# Nanobody substitutions against an IstB-like domain

The target is an IstB-like ATP-binding domain-containing protein from Bacillaceae.

Target sequence: MMNELMIERLKKLGWYHAAHQLDHLLEDASRDNVSYSEFLNTIVLQEIEYQESQQLEKRMKRAKLPYMKTIHDFDFSFQPSISKKG

Starting nanobody, numbered sequentially rather than by an antibody scheme: EVQLVESGGGLVQPGGSLRLSCTTSTSIRIFYGLGWYRQAPGKQRELVASIRALGRTNYADSMKGRFTISRDNARNTVFLEMNNLTTEDTAVYYCNAEVLVSSDEPVDYWGQGTQVTVSS

Here is the predicted structure of the unmutated complex.
Amino acid sequence: MMNELMIERLKKLGWYHAAHQLDHLLEDASRDNVSYSEFLNTIVLQEIEYQESQQLEKRMKRAKLPYMKTIHDFDFSFQPSISKKG
Amino acid sequence: EVQLVESGGGLVQPGGSLRLSCTTSTSIRIFYGLGWYRQAPGKQRELVASIRALGRTNYADSMKGRFTISRDNARNTVFLEMNNLTTEDTAVYYCNAEVLVSSDEPVDYWGQGTQVTVSS
């Protein structure tokens, strides 16, 4: 089934995850007689959760920029090849 | 940075059962496919079972009727129920998650694996 126009519309909305899943979700829904409501809920929830995970990742990266990811407080790391300083 | 952690492996006698779990660090709803693969020493990794976003399952022929894949979206967990195990089921079992991020290529994520050993 060709869904190219719908894919373009999803991309115009910025729903890139849904655009990439659309053909496979439609195929599965048709084969397994998934209700319209269940199909719509699935594709919308996937997009919401995908976009939220991308925004959270960006916020976590920004929050960590001024913080070194390694613990370098003096007194004992478990890295015997590198000496610690306080 | 999707992380997958398997658990539930171990030693079991022939005819026994095990339940494997795979917990993800993100929602499992976003994946096109979730699955279990296994690899025995000296053999290639093979599909055991998979489940897609709308619930469609697929099983390798030798696992049909003995293994059941399922998922719990609220707990971000995928399960493999394994029954009537034989020594031929001895392998490392890997959780896999696949997401379509472009029209051309899926991205796969793998766990570290959990050992299942079936011996008398």
């Amino acid at each position: 089934m060709m869904n190219e126009l719908m894919i373009e519309r999803l991309k115009k909305l910025g729903w890139y995850h849904a655009a990439h899943q659309l053909d496979h979700l439609l195929e599965d829904a048709s084969r397994d007689n998934v209700s319209y409501s269940e199909f719509l809920n699935t594709i919308v929830l996937q997009e919401i959760e995908y976009q939220e995970s991308q925004q959270l990742e960006k916020r976590m990266k920004r929050a960590k920029l001024p913080y070194m990811k390694t613990i370098h407080d003096f007194d004992f790391s478990f890295q015997p090849s590198i000496s610690k300083k306080g | 940075e999707v992380q997958l952690v398997e658990s539930g492996g171990g030693l079991v006698q022939p005819g026994g059962s095990l339940r494997l779990s795979c917990t993800t660090s993100t929602s499992i709803r976003i994946f096109y496919g979730l699955g279990w693969y296994r690899q025995a020493p000296g053999k290639q990794r093979e599909l055991v079972a998979s489940i897609r976003a709308l619930g469609r399952t697929n099983y390798a022929d030798s696992m049909k009727g003995r293994f059941t894949i399922s998922r719990d979206n609220a707990r971000n967990t995928v399960f493999l129920e394994m029954n009537n195990l034989t020594t031929e089921d001895t392998a490392v079992y890997y959780c896999n998650a696949e997401v379509l991020v472009s029209s051309d290529e899926p991205v796969d994520y793998w766990g570290q694996g959990t050992q299942v050993t079936v011996s008398s």

All structures and binding effects come from evaluating computer-generated interfaces, not from measurement.

## Round 1: serine 27 to lysine, isoleucine 30 to histidine

Predicted affinity drops sharply from the baseline, the starting nanobody. In its CDR1 loop, Ser27 hydrogen-bonds to target Glu49, and Ile30 packs against target Glu49 and Tyr50. The variant has no reliable pose, but the more polar histidine may suit that packing poorly.

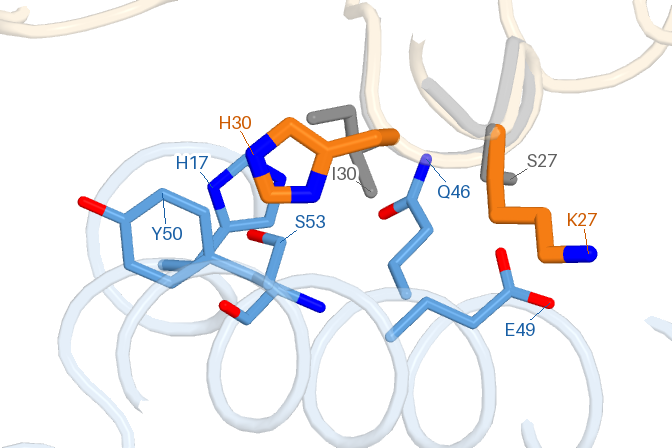
Serine 27 to lysine and isoleucine 30 to histidine, overlaid on the baseline pose near target Glu49 and Tyr50, with old side chains gray, new ones orange and target residues blue. Here and below, any dashes link polar atoms that lie close in one sampled model; the description keeps to bonds found in a majority of the models.

## Round 2: arginine 29 to glycine, leucine 54 to phenylalanine, valine 101 to glutamine

As modeled, these substitutions severely impair binding. The baseline's Arg29 forms a salt bridge with target Glu49, Leu54 (CDR2) nestles against target Leu25, Ala29 and Val34, and the Val101 backbone (CDR3) bonds to target His20. With the variant's placement uncertain, the cause is unresolved.

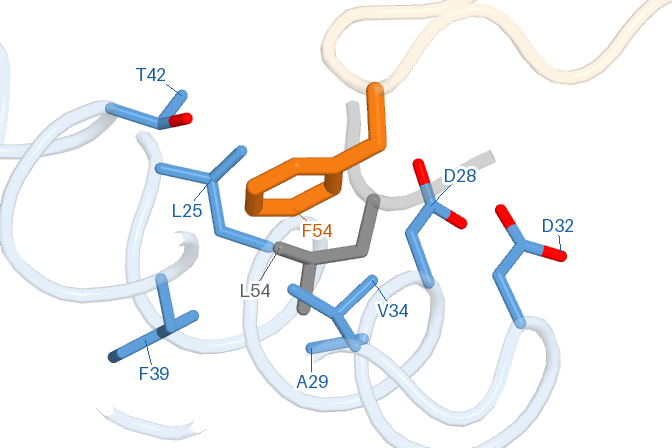
Leucine 54 to phenylalanine near target Leu25, Val34 and Phe39.

## Round 3: serine 27 to threonine, arginine 52 to methionine, leucine 100 to arginine

The model expects binding to fall and finds no dependable pose. Methionine cannot keep Arg52's salt bridge to target Asp28, and arginine puts a charge where Leu100 lies against target His20, Gln21 and His24. Either could contribute.

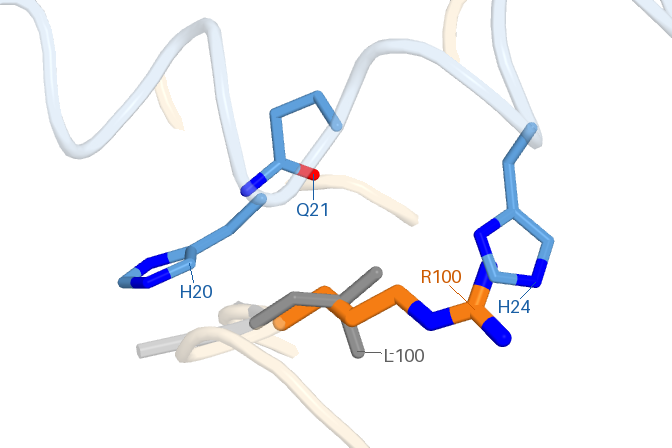
Leucine 100 to arginine, overlaid on the baseline pose near target His20, Gln21 and His24.

## Round 4: arginine 29 to alanine, valine 99 to glutamate

Predicted affinity is essentially level, and the baseline stands. Ala29 gives up the salt bridge but still touches target Glu49 and keeps a backbone bond to target Gln46. Position 99 remains peripheral. The pose shifts and binder Tyr32 gains a hydrogen bond to target Asp28, possibly compensating.

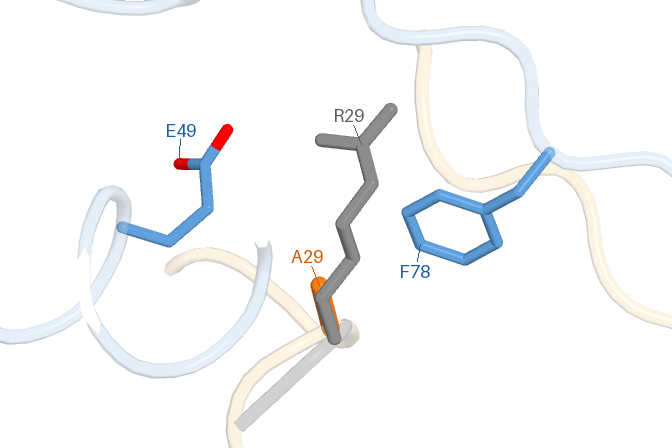
Arginine 29 to alanine near target Glu49, with the old binder overlaid on the new pose.

## Round 5: arginine 29 to lysine, valine 99 to serine

This pair appears to weaken modeled binding. Lysine retains the charge facing target Glu49, and Val99 only grazes target His17, so the old contacts do not explain the loss. The new ones cannot be assigned reliably.

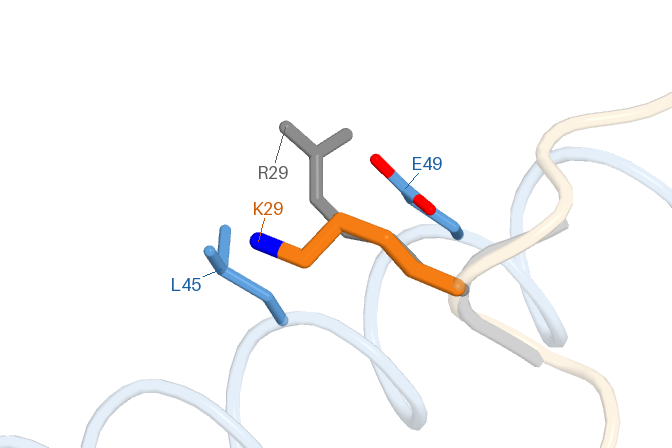
Arginine 29 to lysine, overlaid on the baseline pose near target Leu45 and Glu49.

## Round 6: isoleucine 30 to valine, serine 103 to tryptophan

Binding is expected to fall, and the pose is uncertain. Valine may be too short to match Ile30's packing on target Tyr50, or tryptophan too bulky where Ser103 brushes target His20.

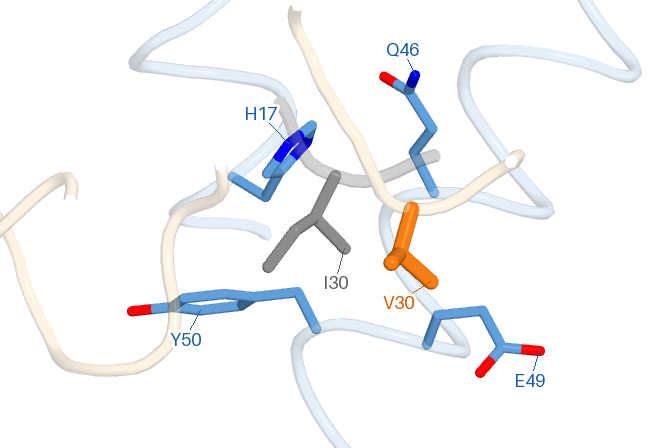
Isoleucine 30 to valine near target His17, Glu49 and Tyr50.

## Round 7: tyrosine 32 to leucine, valine 99 to isoleucine

Predicted affinity goes up, making this the new baseline. Whereas Tyr32 rests on target His24, Leu32 packs against target His17, His20 and Gln21, with a backbone bond to Gln21. Ile99 makes no lasting contact. The smaller leucine may let the binder reseat, as the pose shifts and binder Arg52 gains a salt bridge to target Glu27.

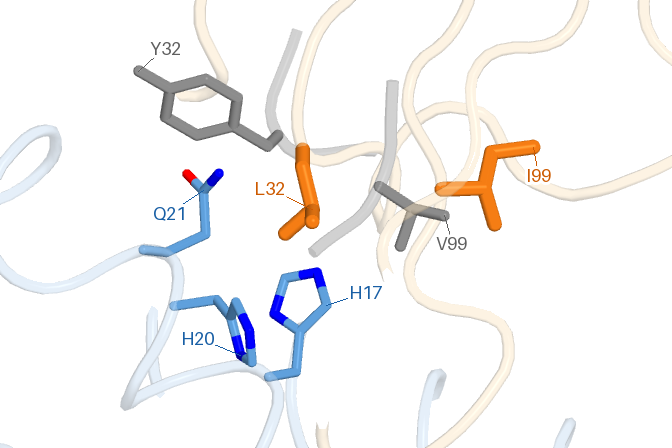
Tyrosine 32 to leucine and valine 99 to isoleucine near target His17, His20 and Gln21, with the old binder overlaid on the new pose.

## Round 8: leucine 100 to tyrosine, serine 103 to valine

In the model, these substitutions enhance binding, and both carry forward. The pose moves again. Leu100 had settled against target Tyr16, His17, His20 and Tyr50, whereas Tyr100 lies on target His20 and His24 and bonds to Gln21 through its backbone. Position 103 trades target Tyr16 for Ile7. An aromatic ring beside histidines and a valine against isoleucine are both plausible gains.

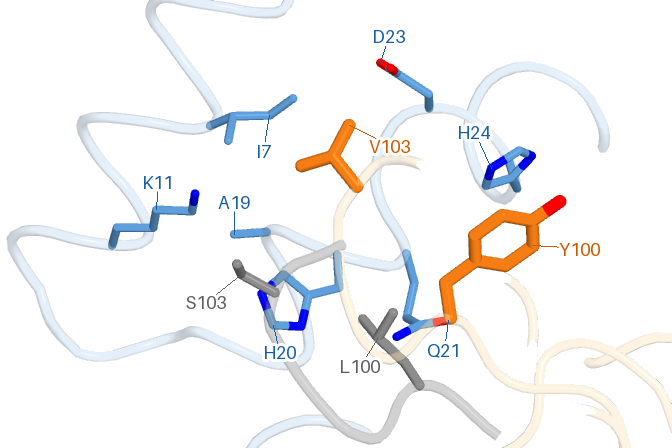
Leucine 100 to tyrosine and serine 103 to valine near target Ile7, His20 and His24, with the old binder overlaid on the new pose.

## Round 9: arginine 29 to serine, tyrosine 100 to leucine, valine 101 to isoleucine

The model expects binding to fall steeply. Ser29 reduces the salt bridge with target Glu49 to a hydrogen bond. Leu100 leaves target His24 for Tyr16 and Tyr50, and Ile101 loses the backbone bond to target His20. The shifted pose suggests that CDR3 has slipped from its seat.

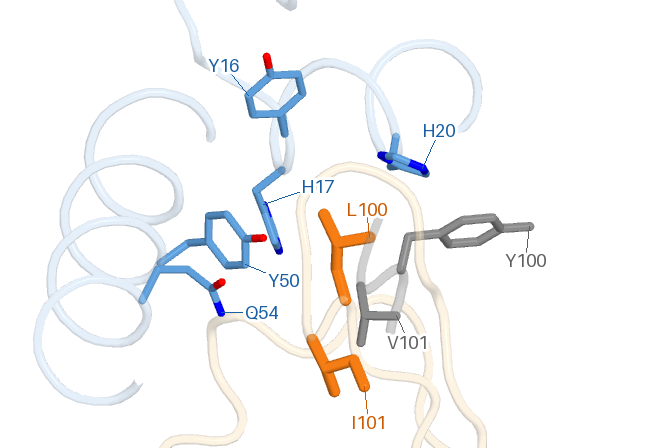
Tyrosine 100 to leucine and valine 101 to isoleucine near target Tyr16, His20 and Tyr50, with the old binder overlaid on the new pose.

## Round 10: leucine 54 to phenylalanine, proline 106 to lysine

Computed affinity rises, and the pair joins the baseline. Phe54 keeps leucine's contacts with target Leu25, Asp28, Ala29, Val34, Phe39 and Thr42 and reaches Glu38, suggesting a better-filled, largely hydrophobic patch. Binder Arg56 gains a salt bridge to target Asp28. Position 106 has no stable contact before or after, though lysine could help indirectly near this acidic surface.

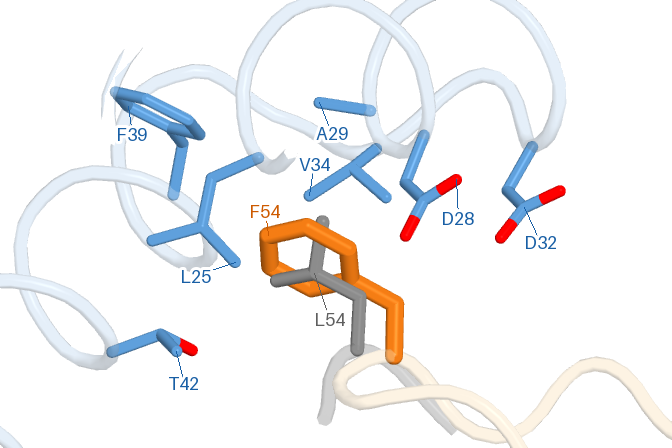
Leucine 54 to phenylalanine near target Leu25, Ala29, Val34 and Phe39.

## Round 11: leucine 32 to glycine, alanine 53 to phenylalanine

Modeled binding appears greatly impaired. Gly32 forfeits leucine's packing on target His24 and Leu25. Phe53 presses on target Leu25, Thr42 and Gln46, which alanine hardly reaches, while binder Ile30 loses target Glu49. Added bulk at 53 apparently cannot offset the gap at 32 and may itself crowd the interface.

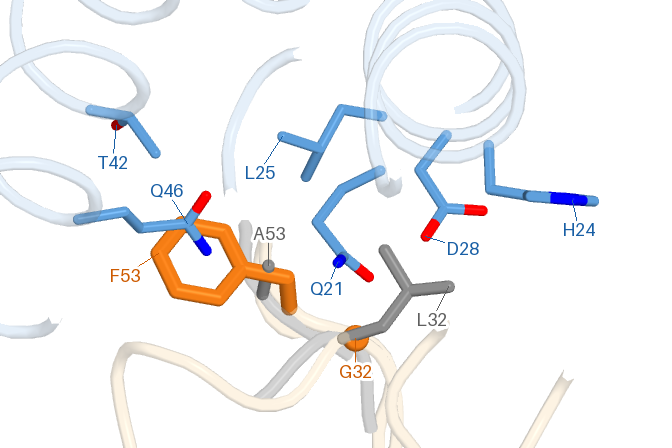
Leucine 32 to glycine and alanine 53 to phenylalanine near target His24, Leu25, Thr42 and Gln46.

## Round 12: serine 27 to tyrosine, arginine 52 to asparagine, isoleucine 99 to methionine

Binding is expected to rise, and all three enter the baseline. Ser27 contacts only target Glu49, whereas the longer Tyr27 packs on Glu49 and Ser53 and hydrogen-bonds to target Glu52. Asn52 exchanges a salt bridge with target Asp28 for a hydrogen bond to target Asp32. Met99 packs on target His17, which isoleucine only skims. The broader coverage may explain the gain.

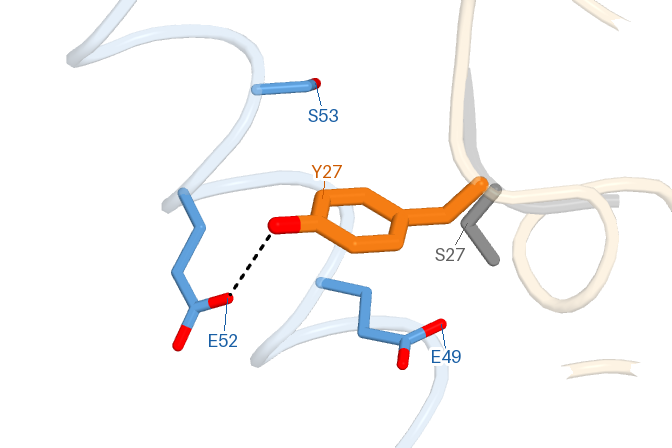
Serine 27 to tyrosine near target Glu49, Glu52 and Ser53.

## Round 13: alanine 53 to leucine, phenylalanine 54 to glutamine, arginine 56 to aspartate

Predicted affinity is far lower, with no trustworthy pose. Leucine enlarges position 53, and glutamine puts a polar group in Phe54's hydrophobic site. Aspartate reverses the charge of Arg56, which lies against target Asp32 and pairs with target Glu38. Any of these could be costly.

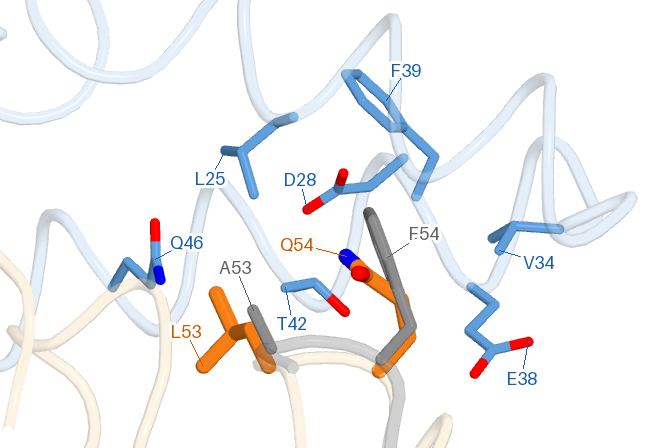
Alanine 53 to leucine and phenylalanine 54 to glutamine, overlaid on the baseline pose near target Leu25, Val34 and Thr42.

## Round 14: arginine 56 to aspartate, valine 101 to leucine

This pair appears to impair modeled binding heavily, again leaving the pose uncertain. Repulsion of Asp56 by target Asp32 and Glu38 would fit both rounds containing it, although Leu101 might also disturb the backbone bond to target His20.

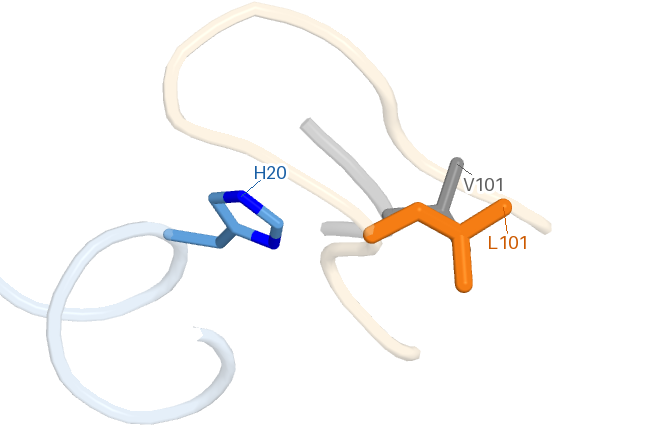
Valine 101 to leucine, overlaid on the baseline pose near target His20.

## Round 15: arginine 56 to glutamine, serine 102 to alanine

The model expects binding to hold, and the baseline is unchanged. Gln56 stays against target Asp32 without the salt bridge to Glu38, and CDR3 position 102 still only brushes target His20. Avoiding negative charge at 56 seems more important than keeping positive charge.

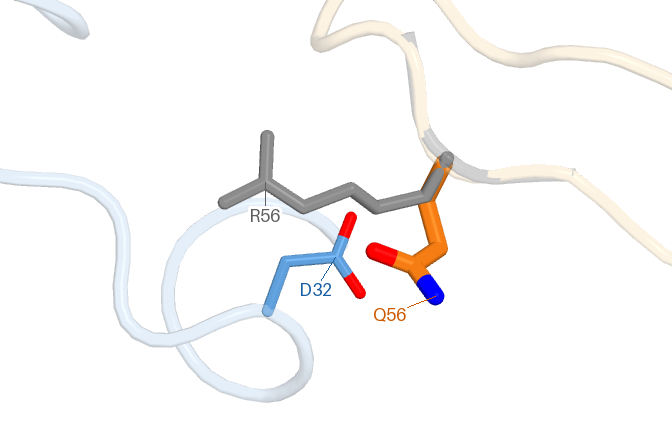
Arginine 56 to glutamine near target Asp32, with the old binder overlaid on the new pose.

## Round 16: arginine 29 to asparagine, isoleucine 30 to asparagine

Computed affinity declines. Asn29 hydrogen-bonds to target Glu49 but loses the salt bridge and the packing on target Leu45. Asn30 leaves Glu49 and bonds to target Ser53 and the Tyr50 backbone. These bonds may not repay the cost of stripping water from polar side chains.

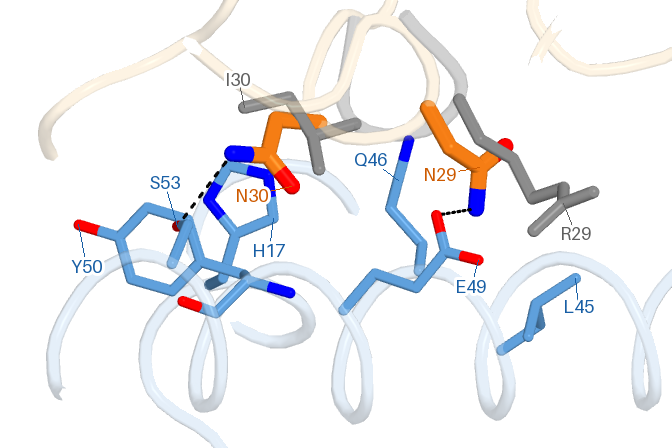
Arginine 29 and isoleucine 30 to asparagine near target Leu45, Glu49, Tyr50 and Ser53.

## Round 17: arginine 29 to phenylalanine, isoleucine 30 to serine, tyrosine 100 to arginine

As modeled, binding is much weaker and no pose is convincing. The variant removes the salt bridge to target Glu49, the hydrophobic side chain on target Tyr50 and the ring on target His20 and His24. Their effects cannot be separated.

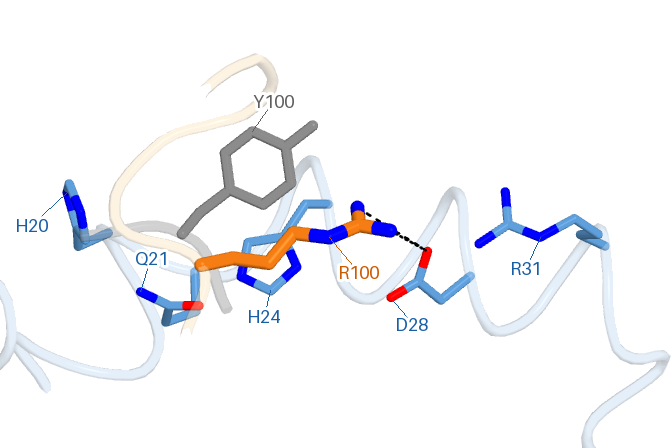
Tyrosine 100 to arginine near target His20, Gln21 and His24.

## Round 18: arginine 29 to glycine, tyrosine 100 to isoleucine

Binding is expected to fall. Gly29 retains only the backbone bond to target Gln46, and binder Tyr27 loses its bond to target Glu52, suggesting a looser CDR1. Ile100 still packs on the target histidines but lacks tyrosine's hydrogen bond to His24.

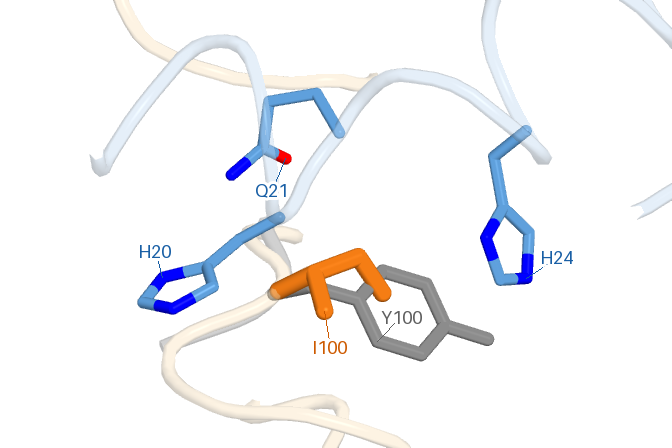
Tyrosine 100 to isoleucine near target His20, Gln21 and His24.

## Round 19: tyrosine 27 to arginine, tyrosine 100 to tryptophan, serine 102 to arginine

Predicted affinity is about the same, so the baseline stays. Arg27 turns the hydrogen bond with target Glu52 into a salt bridge but leaves target Ser53. Trp100 preserves ring packing on target His20 and His24 without the hydrogen bond to His24, and Arg102 remains peripheral. The exchanges seem to balance.

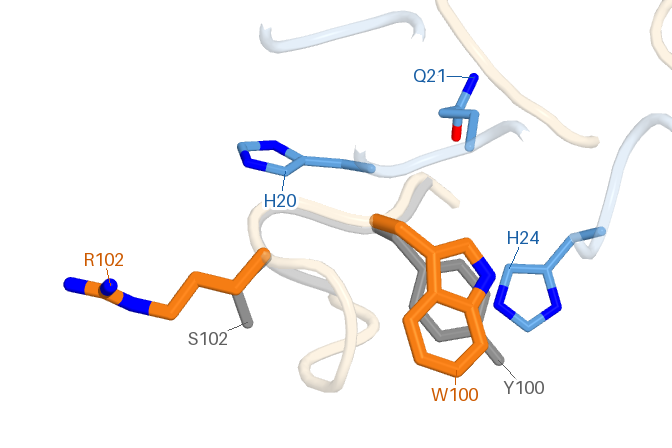
Tyrosine 100 to tryptophan and serine 102 to arginine near target His20, Gln21 and His24.

## Final design

The best design is that of round 12, which includes the substitutions of rounds 7, 8 and 10. Its interface is confidently modeled, and its predicted binding is far stronger than the starting nanobody's.

Final sequence: EVQLVESGGGLVQPGGSLRLSCTTSTYIRIFLGLGWYRQAPGKQRELVASINAFGRTNYADSMKGRFTISRDNARNTVFLEMNNLTTEDTAVYYCNAEMYVSVDEKVDYWGQGTQVTVSS

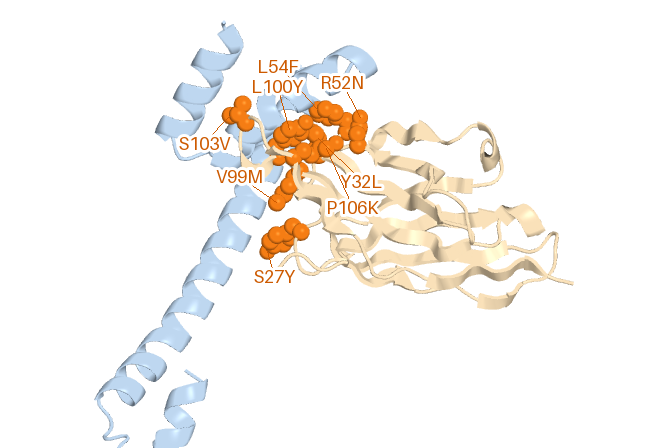
The final complex, with the target pale blue, the binder pale orange and side chains that differ from the start as orange spheres.

## What the predictions favor

Because substitutions came in groups, these preferences are inferences. In CDR1, the predictions favor a long tyrosine or arginine at 27 reaching target Glu52, Ile30 against target Tyr50, and Leu32 against target His24 and Leu25. Arg29 facing target Glu49 is the safest choice, although alanine is tolerated in one pairing.

In CDR2, they favor Phe54 on the patch around target Leu25, Val34 and Phe39, a small residue at 53, and Asn52 bonding to target Asp32. Position 56 accepts arginine or glutamine.

In CDR3, they favor an aromatic ring at 100 on target His20 and His24, supported by Met99 on target His17, Val101's backbone bond to His20, and Val103 on target Ile7. Position 102 appears permissive.

The choices to avoid, each seen only in variants predicted to bind less well, are polar or shorter residues at 30, glycine at 29 or 32, bulk at 53, glutamine at 54, aspartate at 56, arginine at 100 and replacements of Val101.